# Reshaping a nanobody against a Paenibacillus NUDIX hydrolase

Let's begin with an isoleucine. It sat on a strand of our target, a NUDIX hydrolase from Paenibacillus, as a greasy knob on a surface dotted with glutamates, and all three loops of the starting nanobody leaned on it. Every structure and outcome here was computed rather than measured, so the effects on binding may be mistaken.

The target: MLRSQAIIVRNNNQILMVRQRTDRGKLVWSYPGGGIEQGETPEEACIREVKEETGYEITLHERMSEVKHKHTYWAEIIGGTLSLDKTKPYNQEIVEVDWIDLQDEAKFDSITKQIRDIVMQRLAKE

The starting nanobody: DVQLQASGGGSVQAGGSLRLSCVASQNVSSFTATGWYRQVPGSQRERVALIYKGTPKYAGSVEGRFTISRDNAKNSIYLQMNNLKPEDSAVYYCRAIKIFPYWGQGTQVTVSS

Predicted starting complex, target first:
């Protein structure tokens, strides 16, 4: 199943992330997103997953084409408030949602670091 | 594809008022959000006002002075700007948001002291 995710930055130094329990029980930080449902575009899935996982309504800017195996979008918050409703079945594996400092290297693994580096490089040019 | 036409900019003395208008090529009630942004040369565009789910929200610097509204019958979004200050001088852009955002062309607002 194809997956979609959103890259949401604030204050030029923080990125929105979710902390999830993996199949092996390990807790990892990842970007808000998930599987694309039947009849759903990657863009629709991205917006839906971010709302389900974080409470935020977003709009999408451009696709981050450097990421080849996930539909990854630069995104902007247009509404909502940060919330995690753990009573929902689609949030069973999510334990935390937070704004993570881009320089907090402990929050990024080899996969999520790729996107962190792209984000930091883009912010340095702005 | 959404087309937006912004107008109503101009020059005004501090304390004055202007009303910006933006006409959309689609029914404005179909947008998830609509708003106004502004940009001073050398800076990023900043959100001035946004209507999301019928509720307007404003940047702190303009709250109490600016009012955003919609007219569904005219497919139009407005920004009423009162008690204008020199720091409000900028190019103002209307914005319509569905899955992707769409921009209007800018309209210049210049406020002299």
């Amino acid at each position: 199943m194809l997956r979609s995710q959103a890259i949401i930055v604030r204050n030029n130094n923080q990125i929105l992330m979710v902390r999830q329990r993996t199949d092996r029980g390990k807790l990892v930080w990842s970007y808000p997103g998930g599987g694309i449902e039947q009849g759903e575009t990657p863009e629709e899935a991205c917006i839906r997953e971010v709302k389900e996982e974080t409470g935020y309504e977003i709009t999408l800017h451009e696709r981050m084409s450097e990421v080849k195996h996930k539909h990854t979008y630069w995104a902007e918050i247009i509404g909502g408030t940060l919330s995690l409703d753990k009573t929902k079945p689609y949030n069973q594996e999510i334990v935390e949602v937070d704004w993570i400092d881009l320089q907090d290297e402990a929050k990024f693994d080899s996969i999520t670091k790729q996107i962190r580096d792209i984000v930091m490089q883009r912010l340095a040019k702005e | 594809d959404v087309q937006l036409q912004a107008s109503g900019g101009g020059s005004v003395q501090a304390g004055g008022s202007l009303r910006l208008s933006c006409v959309a090529s689609q029914n404005v009630s179909s947008f998830t959000a609509t708003g106004w942004y502004r940009q001073v040369p050398g800076s990023q565009r900043e959100r001035v006002a946004l209507i999301y789910k019928g509720t307007p929200k404003y940047a702190g610097s303009v709250e109490g002075r600016f009012t955003i509204s919609r007219d569904n019958a005219k497919n139009s979004i407005y920004l009423q700007m009162n008690n204008l200050k020199p720091e409000d001088s900028a190019v103002y852009y209307c914005r319509a948001i569905k899955i992707f955002p769409y921009w209007g062309q800018g309209t210049q607002v210049t406020v002299s002291s």

Residues are numbered sequentially along each chain, with no antibody scheme. That isoleucine was the target's I78, flanked on the strands by E76, G79 and E57. Further along lay its T59, L60 and H61, next to a helix carrying E43 and I47. Each variant was compared with the baseline, meaning the best design up to that point.

## 1. I99L

We start in the binder's CDR3, where I99 became leucine. The isoleucine had nestled against the target's E43, I47 and L60, while its backbone hydrogen-bonded to T59 and to the backbone of L60.

Predicted affinity fell sharply, and the model could not place the binder reliably. Leucine has the same atoms but branches one carbon further out, so this spot probably cared about shape as well as greasiness.

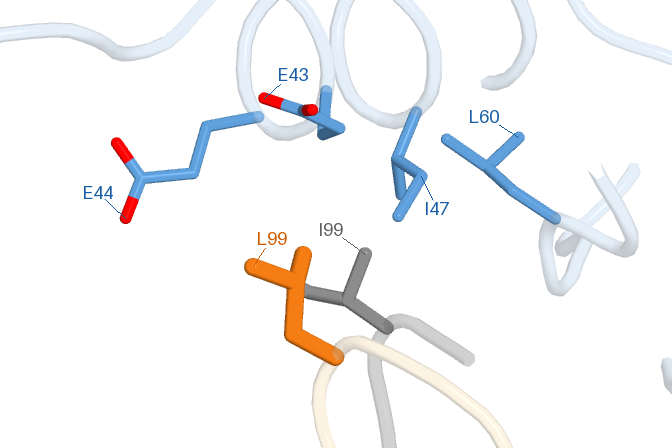
I99L is shown near the target's E43, E44, I47 and L60, with the old side chain gray, the new one orange and target residues blue. The close-ups each come from a single predicted structure, whose polar contacts are dashed; the text goes by what most predictions agree on, which may be fewer bonds.

## 2. I99Q

Next, glutamine replaced the same isoleucine, whose side chain had lain against the target's E43, I47 and L60.

The result was a steep fall in predicted affinity, with no trustworthy complex. A polar amide was presumably a poor partner for the hydrocarbon of I47 and L60.

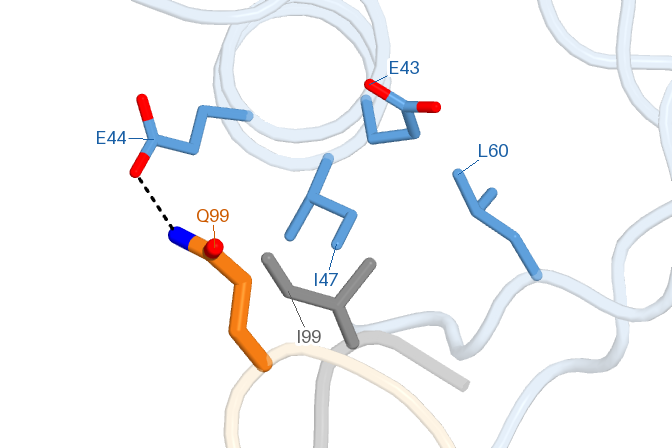
I99Q appears beside the target's E43, E44, I47 and L60.

## 3. P101I

Further along CDR3, the binder's P101 became isoleucine. The proline had only grazed the target's T59, L60 and H61.

Predicted affinity fell a long way, and the binding mode became uncertain. Such light contacts hardly explain that. Proline restricts the backbone, though, and may have held the preceding residues in position.

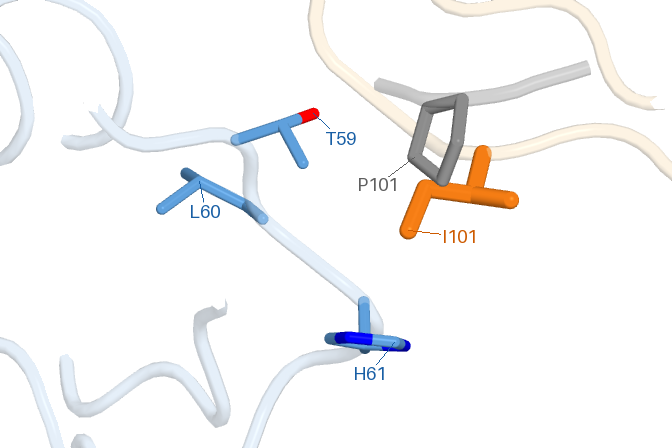
P101I is drawn with the target's T59, L60 and H61.

## 4. T32I

Over in CDR1, the binder's T32 had rested against the target's I78. Isoleucine kept its branching while trading the hydroxyl for more hydrocarbon.

Here predicted affinity fell, and no dependable placement emerged. Extra hydrocarbon beside I78 sounds chemically reasonable, and the contacts don't explain the loss.

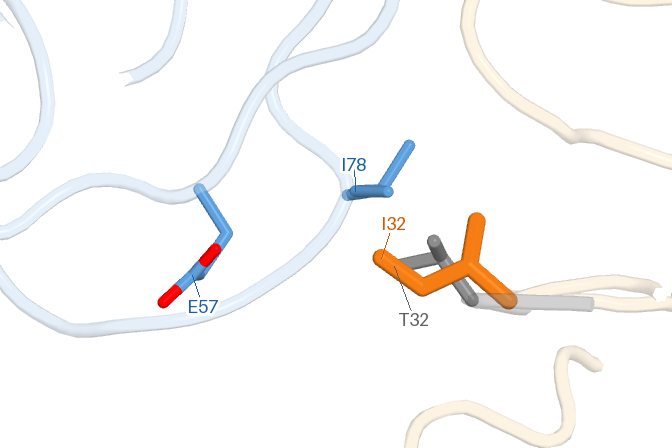
T32I is seen next to the target's E57 and I78.

## 5. T32D

The same threonine, neighbor to the target's I78, was then changed to aspartate.

Down went predicted affinity, by a wide margin, and the model settled on no clear arrangement. A carboxylate is costly to bury against an isoleucine, and the target's nearby E57 may have repelled it too.

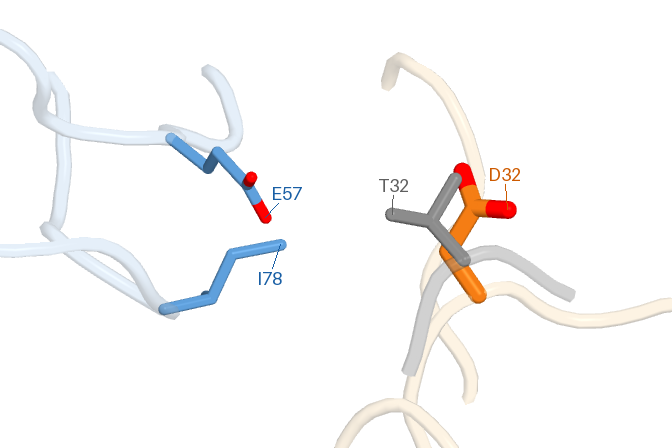
T32D is shown with the target's E57 and I78.

## 6. T55K

In CDR2, the binder's T55 became lysine, adding a positive charge. The threonine had made no consistent contact with the target.

Predicted affinity fell heavily, leaving the complex poorly defined. No direct contact accounts for this, although an effect on the loop's shape is possible. Adding a positive charge was evidently no guarantee of a gain, even against an acidic site.

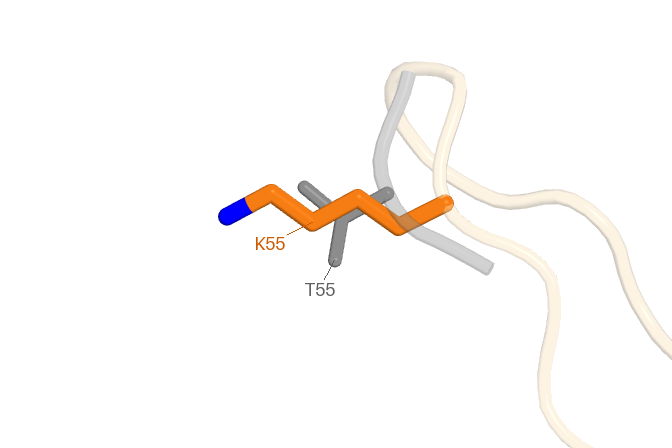
T55K is shown alone, with no target residue close enough to draw.

## 7. Y52E

Staying in CDR2, we come to the binder's Y52, mutated to glutamate. The tyrosine had hydrogen-bonded to the target's E57 and spread across E57, I78 and G79.

This brought a large fall in predicted affinity, and no convincing docked structure. The likely trouble was twofold: nonpolar cover for I78 and G79 was removed, and a negative charge arrived beside E57.

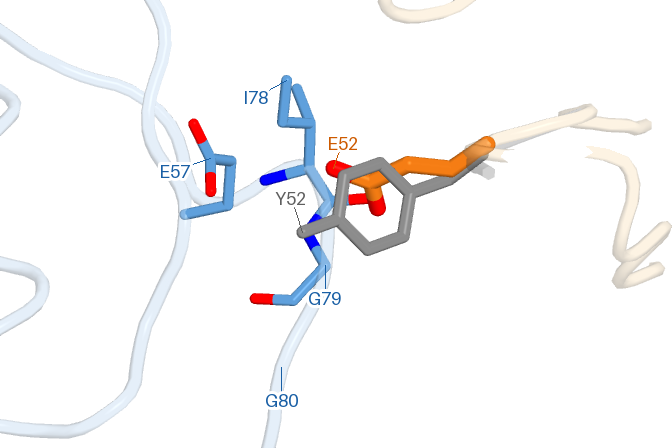
Y52E is laid onto the earlier design's pose, near the target's E57, I78, G79 and G80.

## 8. P101R

Back at the binder's P101, which had brushed the target's T59, L60 and H61, the mutation was to arginine.

Predicted affinity fell far below the baseline, and the binder's position was left in doubt. A branched hydrocarbon and a long cation had now fared alike, which suggested that losing the proline ring was the common cause.

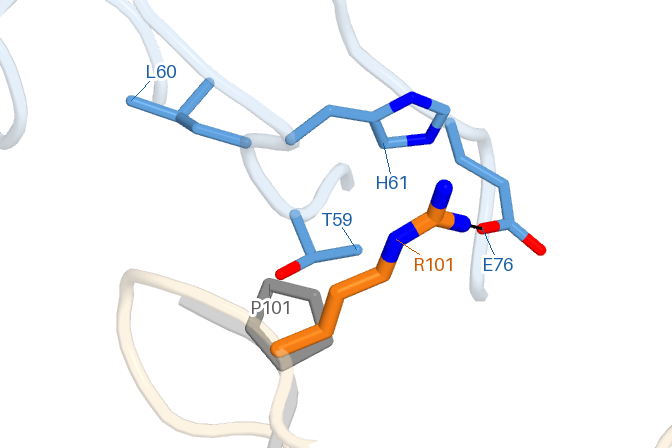
P101R appears with the target's T59, L60, H61 and E76.

## 9. I99V

Valine at the binder's position 99 kept isoleucine's branching but removed one carbon from the side chain that had met the target's E43, I47 and L60.

That one carbon came with a severe fall in predicted affinity and no reliable complex. Perhaps valine could not reach far enough. Taken with leucine, it suggested that both length and branch point mattered.

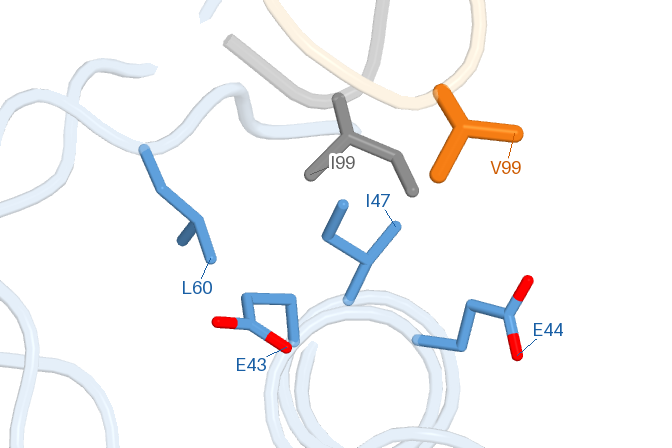
I99V is drawn beside the target's E43, E44, I47 and L60.

## 10. F100Y

Next door, the binder's F100 had laid its ring against the target's E43, L60 and H61. Tyrosine added a hydroxyl to that ring.

Predicted affinity rose, and this variant became the baseline. The ring kept its neighbors, and the hydroxyl hydrogen-bonded to E43. Elsewhere, the binder's P101 settled against the target's T59, while the binder's Q44 lost a hydrogen bond to the target's E126. The gain plausibly came from offering a carboxylate a donor without giving up the aromatic packing.

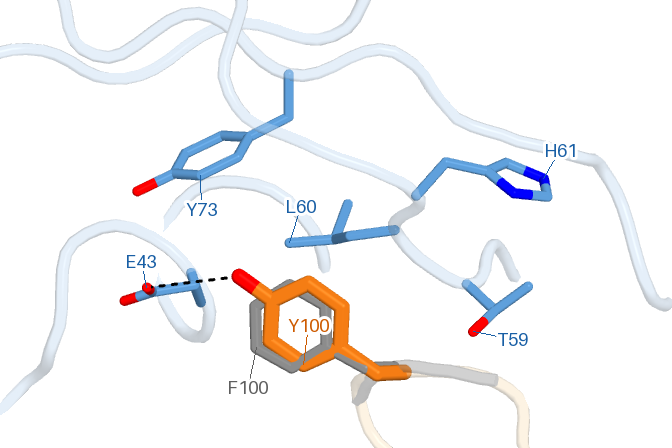
F100Y is shown among the target's E43, T59, L60, H61 and Y73.

## 11. T32D

With Y100 carried forward, aspartate was tried again at the binder's T32, which now touched both E57 and I78 of the target.

Predicted affinity fell steeply. This time there was a structure to inspect, and D32 held no lasting contact with the target. The binder's Y52 picked up I78 and its K53 formed a salt bridge with E57, but its P101 came away from T59. The carboxylate seemed unwelcome in either background, and a new salt bridge elsewhere did not make up for it.

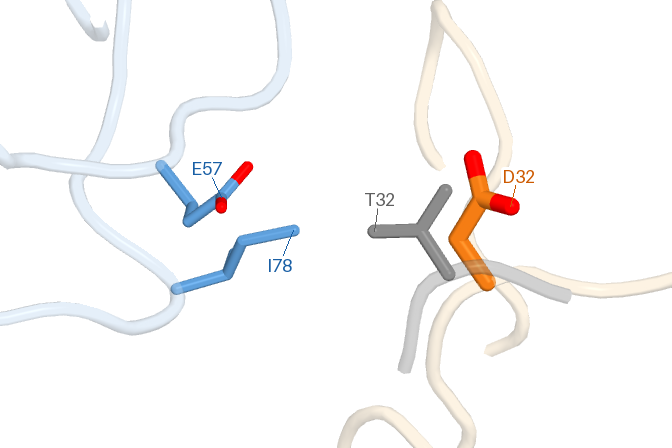
T32D is seen beside the target's E57 and I78.

## 12. I97V

The binder's I97, in CDR3, had bridged the target's T59 and I78. Valine shortened it by one carbon.

Predicted affinity held about level, so the baseline kept isoleucine. V97 reached the same target residues, although the binder's L50 lost touch with I78. Compare position 99, where the identical trim was so costly: the fit here was apparently more forgiving.

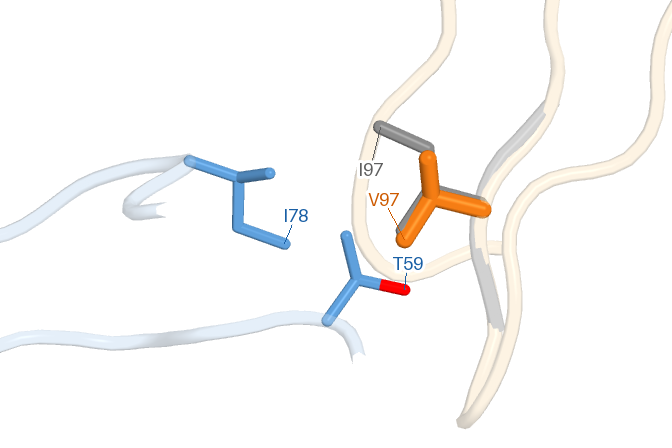
I97V is drawn with the target's T59 and I78.

## 13. T32I

Isoleucine also returned at the binder's position 32, replacing the threonine that lay against the target's E57 and I78.

There was essentially no change in predicted affinity, and threonine stayed. I32 touched the same neighbors, so its added bulk seemed to buy nothing. This mutation had hurt the starting design, a reminder that an outcome can depend on the rest of the sequence.

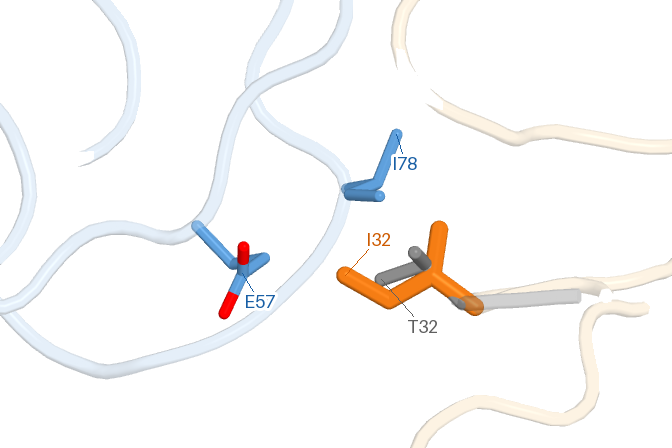
T32I appears near the target's E57 and I78.

## 14. I99L

Leucine was revisited at the binder's position 99, now beside Y100. The isoleucine had kept its contacts with the target's E43, I47 and L60, along with its backbone hydrogen bonds.

Once more predicted affinity fell sharply, without a credible placement. The neighboring tyrosine apparently did nothing to relax the demand for isoleucine's shape.

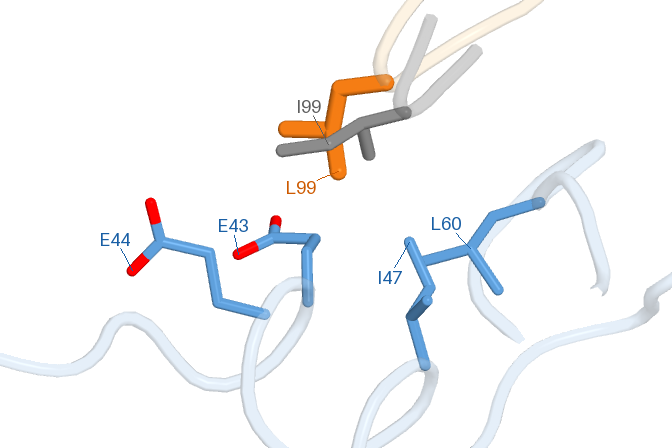
I99L is shown by the target's E43, E44, I47 and L60.

## 15. P101I

In this baseline the binder's P101 sat against the target's T59. It was again exchanged for isoleucine.

A large fall in predicted affinity followed, and the complex was unresolved. Isoleucine could in principle supply a nonpolar contact, so the proline's backbone constraint remained the likelier missing ingredient.

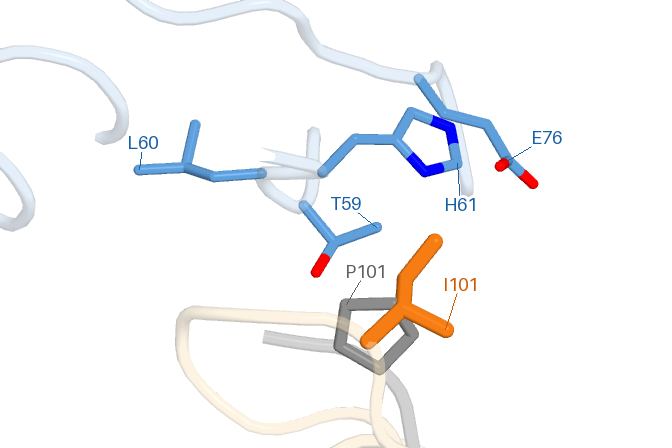
P101I is seen with the target's T59, L60, H61 and E76.

## 16. K98I

The binder's K98, between the two CDR3 isoleucines, had only skimmed the target's T59. It became an isoleucine too.

Predicted affinity fell drastically, and the model found no firm binding mode. The contacts offer little explanation. Lysine may have suited the acidic surroundings, or a branched replacement may have distorted the loop.

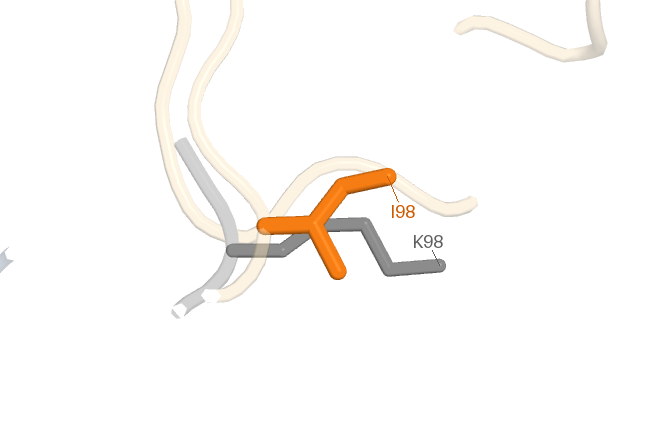
K98I is shown without target residues, since none lay close enough to draw.

## 17. I99N

Asparagine, short and polar, took the place of the binder's I99 opposite the target's E43, I47 and L60.

For this variant predicted affinity fell far, with no believable complex. Asparagine offered neither the shape nor the greasiness of isoleucine. Its backbone could in principle make the same hydrogen bonds, but those probably needed the right side chain to seat them.

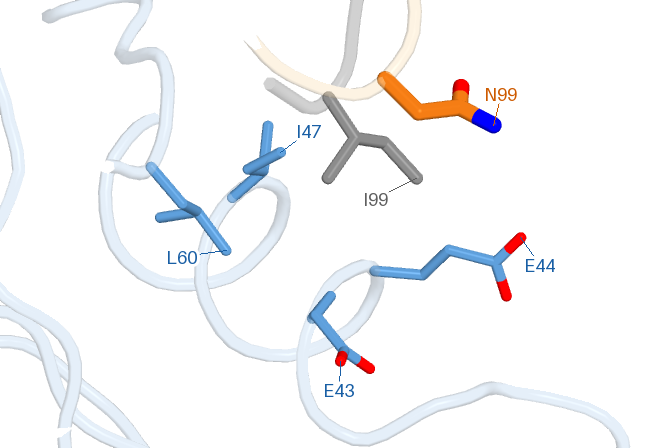
I99N is overlaid on the earlier design's pose, beside the target's E43, E44, I47 and L60.

## 18. R95Y

At the base of CDR3, the binder's R95 had formed a salt bridge with the target's E76. It was mutated to tyrosine.

Predicted affinity fell by a great deal, and the docking became unreliable. Tyrosine can donate a hydrogen bond but cannot balance a charge, so losing the ion pair was the likely cause, perhaps compounded by the rigid ring.

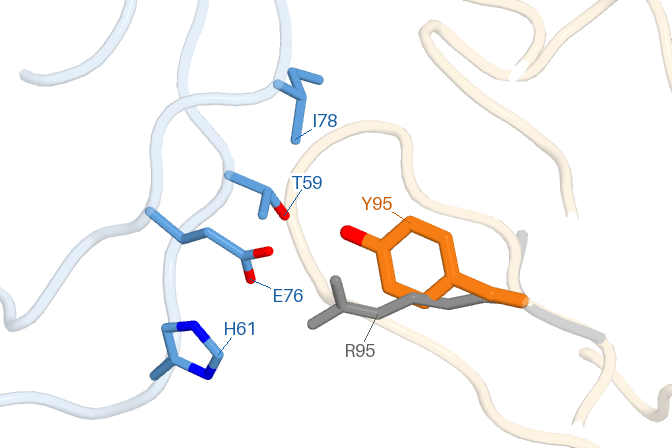
R95Y is laid onto the earlier design's pose, with the target's T59, H61, E76 and I78.

## 19. Y52L

Leucine replaced the binder's Y52, which in this baseline hydrogen-bonded to the target's E57 and lay against E57 and G79.

Predicted affinity rose, and the mutation was kept. L52 gave up the hydrogen bond but covered I78 as well as E57 and G79. The binder's K53 formed a salt bridge with E57 and no longer sat near the like charge of the target's K51. The binder's R47 shifted its hydrogen bond from the target backbone at I77 to I78, and its T32 left E57. A compact hydrocarbon probably fitted this patch better while leaving E57 free for the lysine.

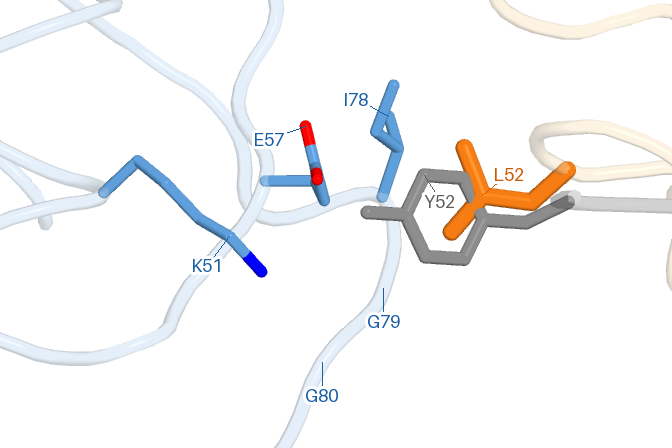
Y52L is drawn among the target's K51, E57, I78, G79 and G80.

## What this target wants

The best design carried F100Y and Y52L. Its predicted affinity stood far above the start, and its interface was modelled with confidence.

The final nanobody: DVQLQASGGGSVQAGGSLRLSCVASQNVSSFTATGWYRQVPGSQRERVALILKGTPKYAGSVEGRFTISRDNAKNSIYLQMNNLKPEDSAVYYCRAIKIYPYWGQGTQVTVSS

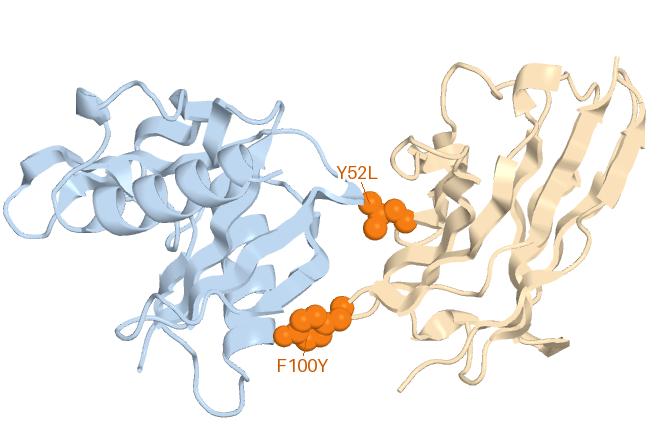
The whole final complex is shown with the target pale blue, the binder pale orange and the side chains that differ from the start as orange spheres.

So what did the predictions favor? First came a closely fitted CDR3. Binder position 99 needed isoleucine against the target's E43, I47 and L60, with backbone hydrogen bonds to T59 and L60. Tyrosine was preferred at 100, lying on E43, L60 and H61, although its hydrogen bond to E43 was not evident in the final model. Proline at 101 probably shaped the loop.

Second came nonpolar cover for our opening residue, the target's I78. The binder's L50, L52 and I97 supplied it, with valine tolerated at 97. Around that patch, the models favored positive side chains with specific partners: the binder's R95 with the target's E76, K53 with E57, and R47 with the backbone of I78.

The predictions argued against acids at binder positions 32 and 52, against even conservative swaps at 99, and against giving up R95 or P101. T55K and K98I added a last caution: residues that scarcely met the target were not necessarily free to change.